Client: My target is a CoA-binding protein from a Chloroflexota bacterium. The site centres on a helix near its N-terminus, and the binder is a nanobody.

Target sequence: MSTLGVILQDLARDFLAQKRIAIVGVTRDEKGWGRTLYDEFKKRGYDTYAINPARALPKIQCYGSLRELPMKPDGVLLAVPPNVTDQVVREIAELGIPRVWMHRSGGAGAVSEAAIQFCREKNIAVVYGVCPFMYLQPQGFGHKLHYTFAKWFGALPQGA

Starting nanobody: EVQLVESGGGLVQPGGSLRLSCVGSGRTFSRYFVGWYRQAPGQEPEFLARITNSGYKFYADSVKGRFTISRDLAKSTVYLQMDYLKPEDTAVYYCNAVSPVTLEEAWGQGTQVTVSS

Backbone model:
Amino acid sequence: MSTLGVILQDLARDFLAQKRIAIVGVTRDEKGWGRTLYDEFKKRGYDTYAINPARALPKIQCYGSLRELPMKPDGVLLAVPPNVTDQVVREIAELGIPRVWMHRSGGAGAVSEAAIQFCREKNIAVVYGVCPFMYLQPQGFGHKLHYTFAKWFGALPQGA
Amino acid sequence: EVQLVESGGGLVQPGGSLRLSCVGSGRTFSRYFVGWYRQAPGQEPEFLARITNSGYKFYADSVKGRFTISRDLAKSTVYLQMDYLKPEDTAVYYCNAVSPVTLEEAWGQGTQVTVSS
Repeated sequence: MSTLGVILQDLARDFLAQKRIAIVGVTRDEKGWGRTLYDEFKKRGYDTYAINPARALPKIQCYGSLRELPMKPDGVLLAVPPNVTDQVVREIAELGIPRVWMHRSGGAGAVSEAAIQFCREKNIAVVYGVCPFMYLQPQGFGHKLHYTFAKWFGALPQGA
Repeated sequence: EVQLVESGGGLVQPGGSLRLSCVGSGRTFSRYFVGWYRQAPGQEPEFLARITNSGYKFYADSVKGRFTISRDLAKSTVYLQMDYLKPEDTAVYYCNAVSPVTLEEAWGQGTQVTVSS
């Protein structure tokens, strides 16, 4: 009776149906994944917060941490290395944020098995191992190419 | 741990309406995604609709516009309102609850819906 694929898609879609998203790992590199995700979520009308400890990004209001946000986000998208993911999920749990997406476009991305287990223990829903653009309709050649590679090499959304 | 009880099935004429209820037990039911599936004899189970614990709703194309899922948290109940029913909607309807954290599922035992001309 269960169709695990439908459930995993619904988990990803639930995250993307929220209004307020914080993105951790937005940097000055305008071609980096953090900035790319920030720009796309803003373009699509999300109430989007950029998180960078340096607090200094050109032309983008940036917060140093999730604790500094004026409103609790509905979900956090992590575009950081796994060791940073480990730190941030503790803050996410302390703030009562119910949703995390651990971004991946190649390599390990933001995915940490320890962080996934921690989120499970704290009742935080996690989407990991894939790029959100797979579930936001492709808008350009770069996004289309990434989706094709991710699908071909088996990078499907996994919840825990 | 979560147990589900469906009700509201029955016999209805084509073009009619029916509302199914799924009552969930357990204090964690409000945290689950709750959905409806149906299965006609000799057919594979078909996903119909799901409501998330945040209230977001998904529908299969086959029922979009005719079926509406809703949730009453105070009553621990999820509803499937089925309008403009057709003979091909005849099936056993199952409620499903899924934890968005563990992905573990619970299923009800089903309720029969028969649309007879």

Consultant: Every structure and binding outcome here is computed, and none comes from measurement. Numbering runs sequentially along each chain, with no antibody scheme, and all swaps are in the nanobody.

Client: Any binding benefit from S54D?

Consultant: None. It's a large predicted liability. S54 in CDR2 hydrogen-bonds to target D14, Q18 and R99, whereas the aspartate candidate has no reliable placement. A negative charge beside target D14 probably causes repulsion.

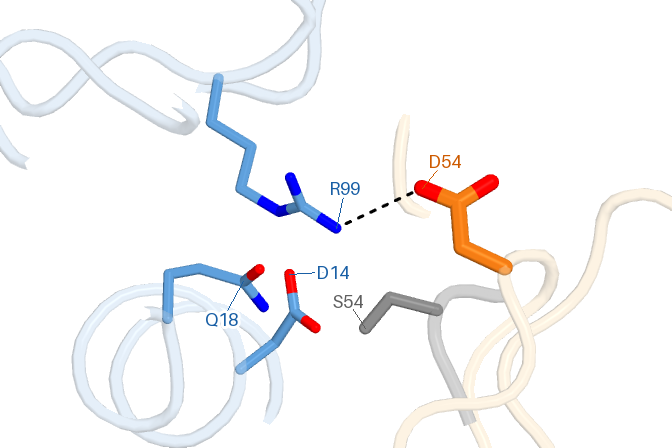
S54D near target D14, Q18 and R99, with the old side chain gray, the new one orange and target residues blue. Each close-up shows one of several predicted models, with close polar atoms joined by dashes; only those that persist from model to model count as bonds in the text.

Client: Would Y56V tighten or loosen the grip on the target?

Consultant: Tighten it greatly, by prediction, so this becomes the current lead. Both side chains at this CDR2 position rest against target A17, while framework P45 and W107 lose contact with target M1. A compact side chain may fit more easily, but the contacts don't explain so large a gain.

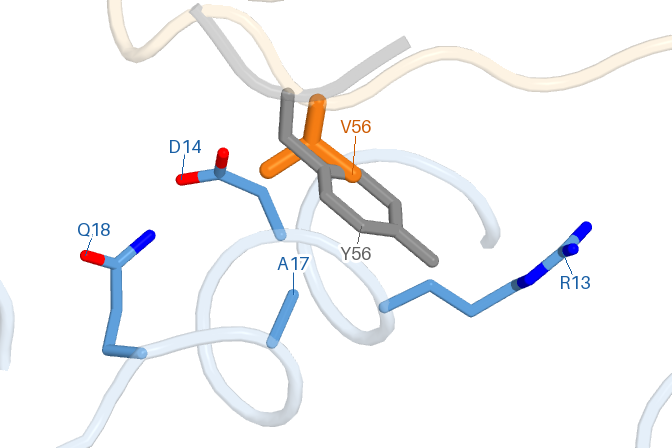
Y56V beside target R13, D14, A17 and Q18.

Client: Relative to the current lead, would R50N/V101M raise or lower binding?

Consultant: Lower it sharply, the prediction says. In the lead, R50 in CDR2 forms a salt bridge with target D10, and V101 in CDR3 lies against target R120 and N123. The candidate has no dependable docking. Losing the charge pair is a plausible cause, though either swap could be responsible.

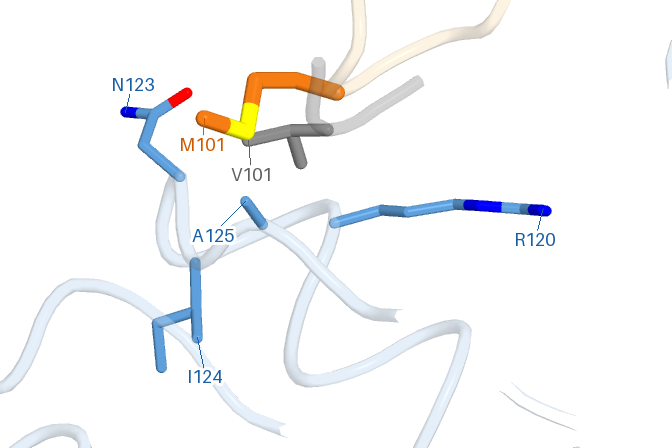
V101M beside target R120, N123, I124 and A125.

Client: Good or bad for binding: F33S?

Consultant: Very bad, as modelled. F33 in CDR1 covers target D10, L11 and D14, and with serine no convincing complex emerges. So small a side chain presumably leaves that stretch of helix uncovered.

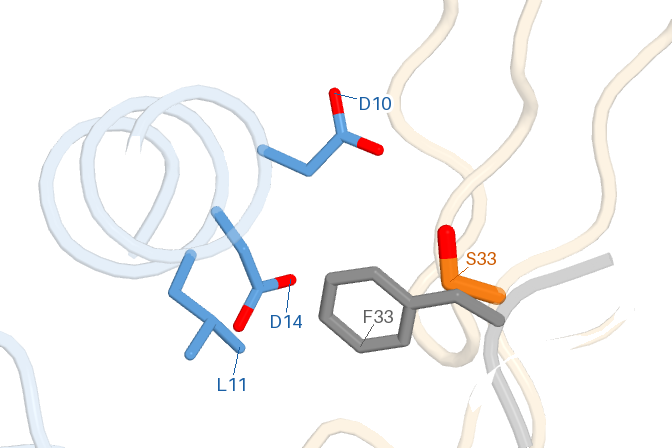
F33S beside target D10, L11 and D14.

Client: Does binding rise after F33Y/K57L?

Consultant: Yes, predicted binding rises, and both swaps join the current lead. Y33 keeps a ring against target L11 and D14 and adds a hydrogen bond to D14, though the packing on D10 drops away. Position 57 in CDR2 makes no lasting target contact before or after. The new hydroxyl is a tempting explanation, but neither swap can take the credit alone.

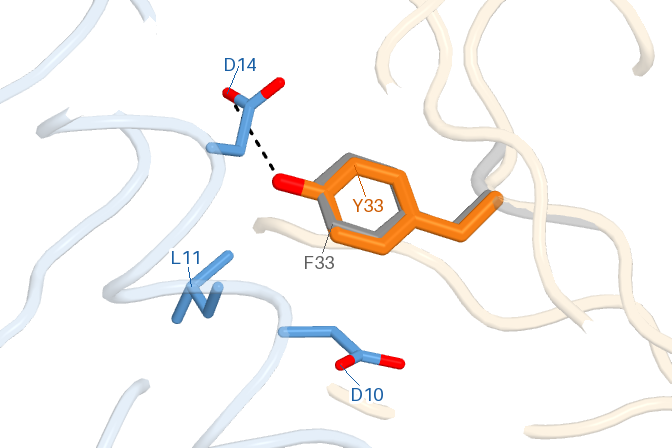
F33Y beside target D10, L11 and D14.

Client: Any binding benefit from R50H?

Consultant: None. It's expected to be a serious liability. Histidine still touches target D10 and hydrogen-bonds to it, but the salt bridge is gone. Being shorter and mostly neutral, it seems a poor substitute for arginine opposite a carboxylate, even with a new hydrogen bond from binder E105 to target T3.

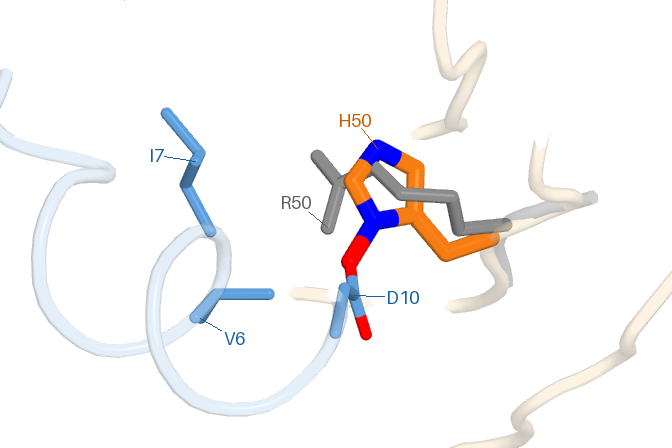
R50H beside target V6, I7 and D10.

Client: Would Y33L/T102V tighten or loosen the grip?

Consultant: Loosen it badly, in the model. The lead's Y33 packs against target L11 and hydrogen-bonds to D14, while T102 in CDR3 only grazes target R120. The candidate can't be placed with confidence. Losing both ring and hydroxyl looks the likelier cause, but the two swaps aren't separated.

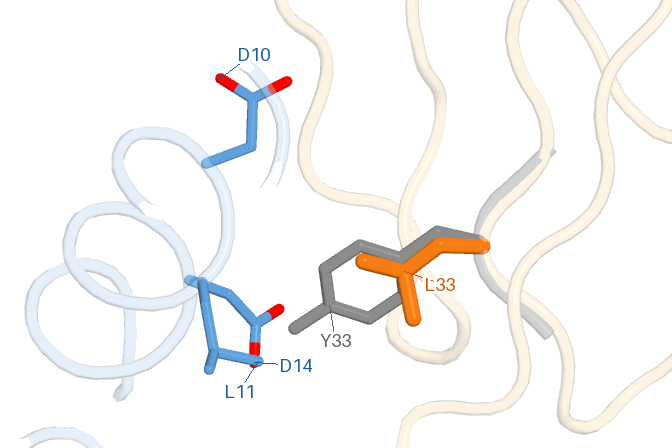
Y33L overlaid on the earlier design's pose, near target D10, L11 and D14.

Client: Would V101K be expected to raise or lower binding against the current lead?

Consultant: Lower it, most likely, and by a wide predicted margin. Valine nestles against target R120 and N123, while lysine yields no trustworthy arrangement. Its long, positive side chain may be repelled by that arginine.

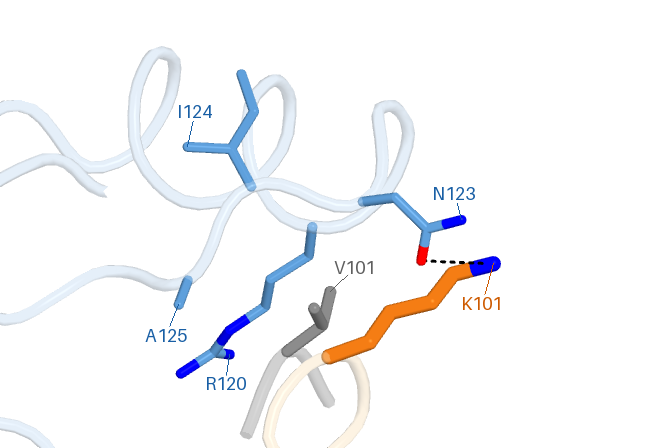
V101K beside target R120, N123, I124 and A125.

Client: Is V98Y good or bad for binding?

Consultant: Predicted to be very bad. Like valine, tyrosine at this CDR3 position meets target I7, and it adds a hydrogen bond to target D10. Binder P100 and L103 gain contacts too, but binder Y37, F47 and E105 lose theirs with target T3, V6 and I7, respectively. The bulky ring may wedge the start of the helix away.

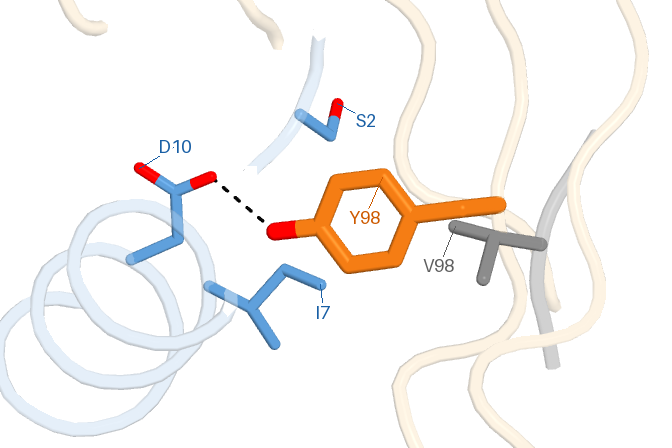
V98Y beside target S2, I7 and D10.

Client: Tell me whether binding rises after V98I.

Consultant: No, computed binding falls, though less than with tyrosine. Isoleucine keeps the contact with target I7, but its neighbours rearrange. Binder R50 shifts its packing from target D10 to I7, binder E105 trades target I7 for a hydrogen bond to T3, and binder P100 reaches target L11. Even one extra carbon seems to crowd this spot.

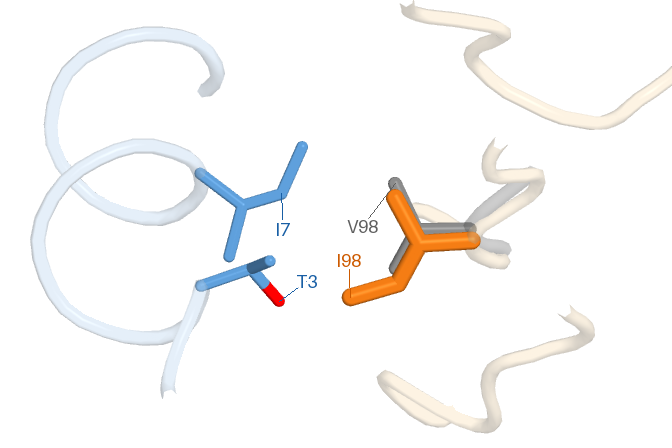
V98I beside target T3 and I7.

Client: Any binding benefit from F58D/V98H?

Consultant: None. It's a major liability by prediction. F58 in CDR2 lies across target D10 and R13, binder V98 meets target I7, and replacing both leaves the docking unresolved. Aspartate could repel target D10, and histidine could overfill the valine's space.

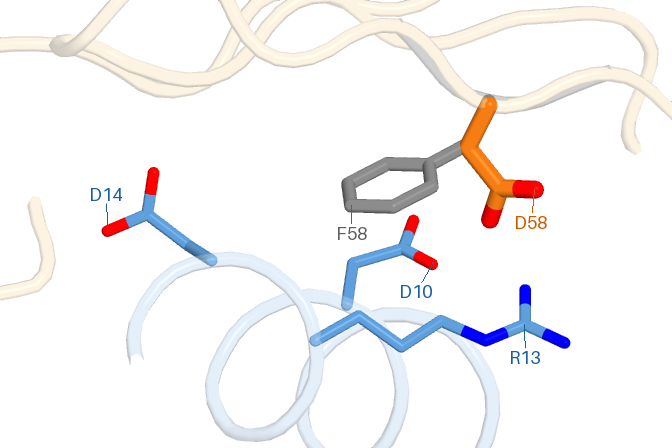
F58D overlaid on the earlier design's pose, near target D10, R13 and D14.

Client: Would Y33D tighten or loosen the grip?

Consultant: Loosen it severely, as computed. The ring that covers target L11 and D14 is gone, and no credible complex forms. Aspartate probably compounds that loss by placing negative charge near target D10 and D14.

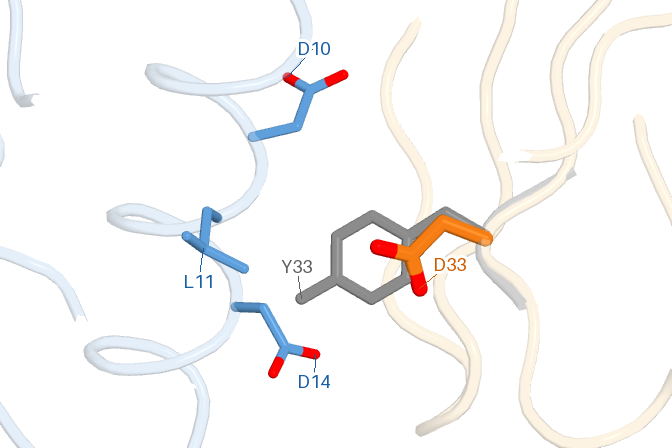
Y33D overlaid on the earlier design's pose, near target D10, L11 and D14.

Client: Compared with the current lead, should R50M/F58H raise or lower binding?

Consultant: Lower it steeply, by prediction. Both original residues touch target D10, with F58 also reaching target R13, and the candidate's placement is uncertain. Uncharged methionine cannot keep the salt bridge, a likely cost, although this pair alone can't show what histidine contributes.

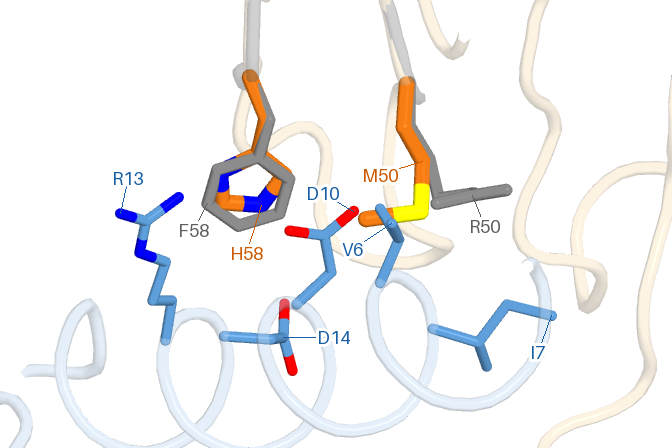
R50M/F58H overlaid on the earlier design's pose, near target V6, I7, D10, R13 and D14.

Client: Good or bad for binding: R50L/P100Y?

Consultant: Very bad, the model suggests. Leucine removes the charge that pairs with target D10, while tyrosine replaces a CDR3 proline that just brushes target L11 and A125. No clear binding mode remains. The missing salt bridge fits the other position 50 results, but losing proline could also reshape the loop.

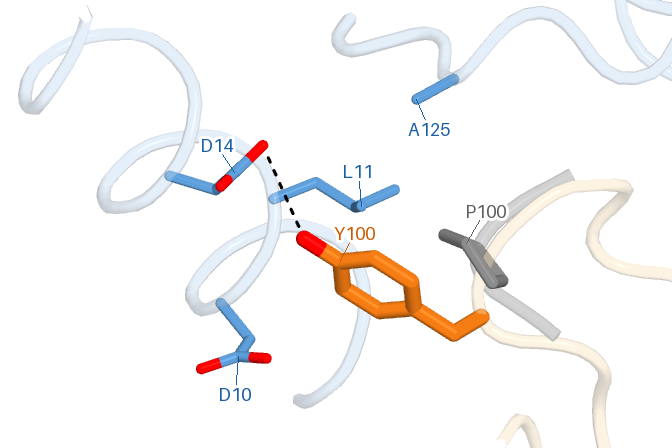
P100Y beside target D10, L11, D14 and A125.

Client: Does binding rise after T52I?

Consultant: No, it's predicted to fall a long way. T52 in CDR2 sits against target D14 and hydrogen-bonds to it, and the isoleucine candidate finds no reliable fit. Replacing a hydroxyl with hydrocarbon probably deprives that carboxylate of a polar partner.

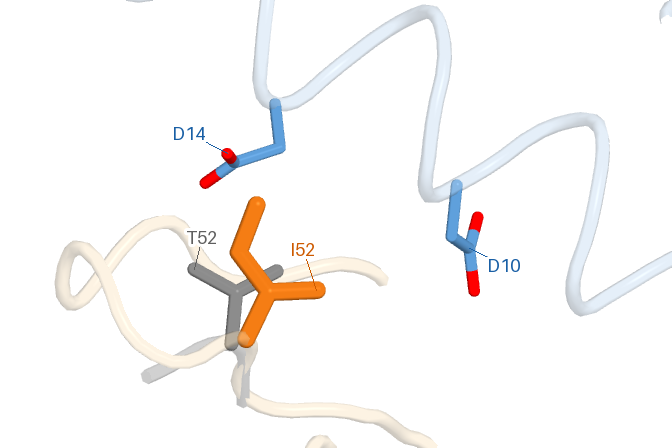
T52I overlaid on the earlier design's pose, near target D10 and D14.

Client: Any binding benefit from F58H alone?

Consultant: Yes, a predicted benefit, and it enters the current lead. Histidine keeps the packing against target D10 and R13 and hydrogen-bonds to both, so a polar ring appears to suit this charged patch. Binder V56 also gains contact with target R13 and D14, although binder Y33 loses its hydrogen bond to D14. This points to R50M as the problem in R50M/F58H.

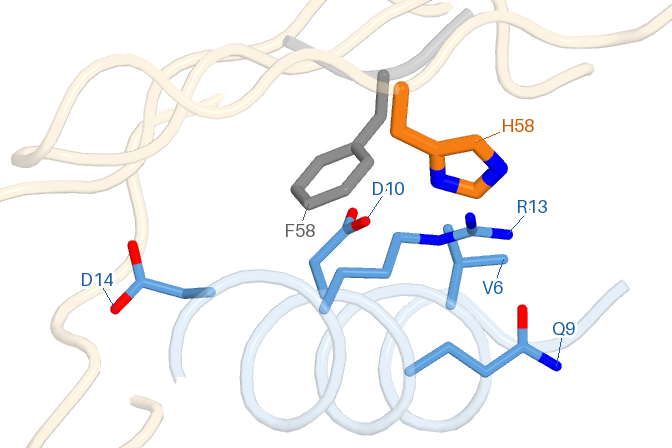
F58H beside target V6, Q9, D10, R13 and D14.

Client: Would N53D/H58I tighten or loosen the grip?

Consultant: Loosen it, as modelled. N53 in CDR2 scarcely meets target D14, and aspartate puts a like charge close to it. Isoleucine still rests on target D10 and R13, without the hydrogen bonds. Binder Y33 regains its bond to target D14, while binder V56 loses target R13. Repulsion, lost hydrogen bonds or both may explain the drop.

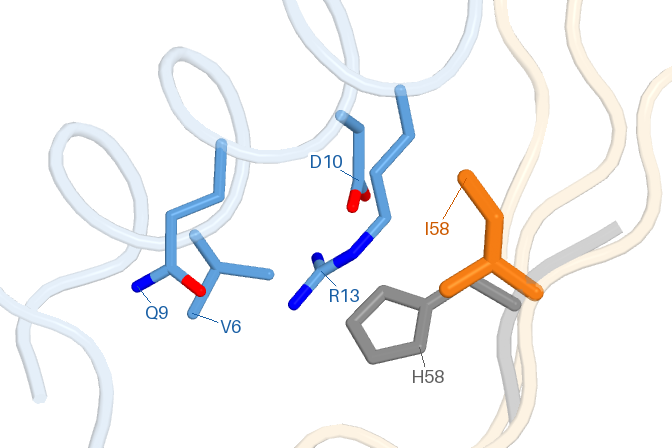
H58I beside target V6, Q9, D10 and R13.

Client: Which design is best overall?

Consultant: The one carrying F33Y/Y56V/K57L/F58H. It has a confidently modelled interface and is predicted to bind far better than the starting nanobody.

Final sequence: EVQLVESGGGLVQPGGSLRLSCVGSGRTFSRYYVGWYRQAPGQEPEFLARITNSGVLHYADSVKGRFTISRDLAKSTVYLQMDYLKPEDTAVYYCNAVSPVTLEEAWGQGTQVTVSS

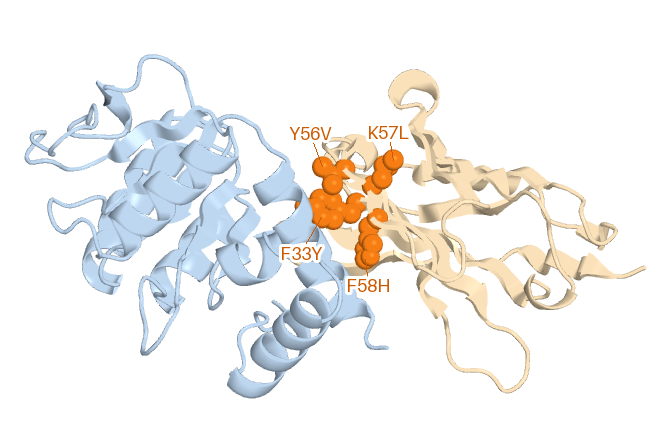
The final complex, with the target pale blue, the binder pale orange and side chains that differ from the start as orange spheres.

Client: What does this target want from a binder?

Consultant: The predictions favor charged and polar partners for the helix's two aspartates. Target D10 is best served by binder R50's salt bridge and a polar ring at 58, which also engages target R13. Target D14 takes hydrogen bonds from the small hydroxyl side chains of binder T52 and S54. An aromatic ring at binder position 33 covers both aspartates and target L11.

Around that core, they favor compact hydrophobic side chains: valine at binder 56 against target A17, at 98 against target I7, and at 101 against target R120 and N123.

They argue against replacing binder R50 or T52, removing the ring at 33, enlarging 98, putting lysine at 101, or bringing acidic side chains near target D10 and D14.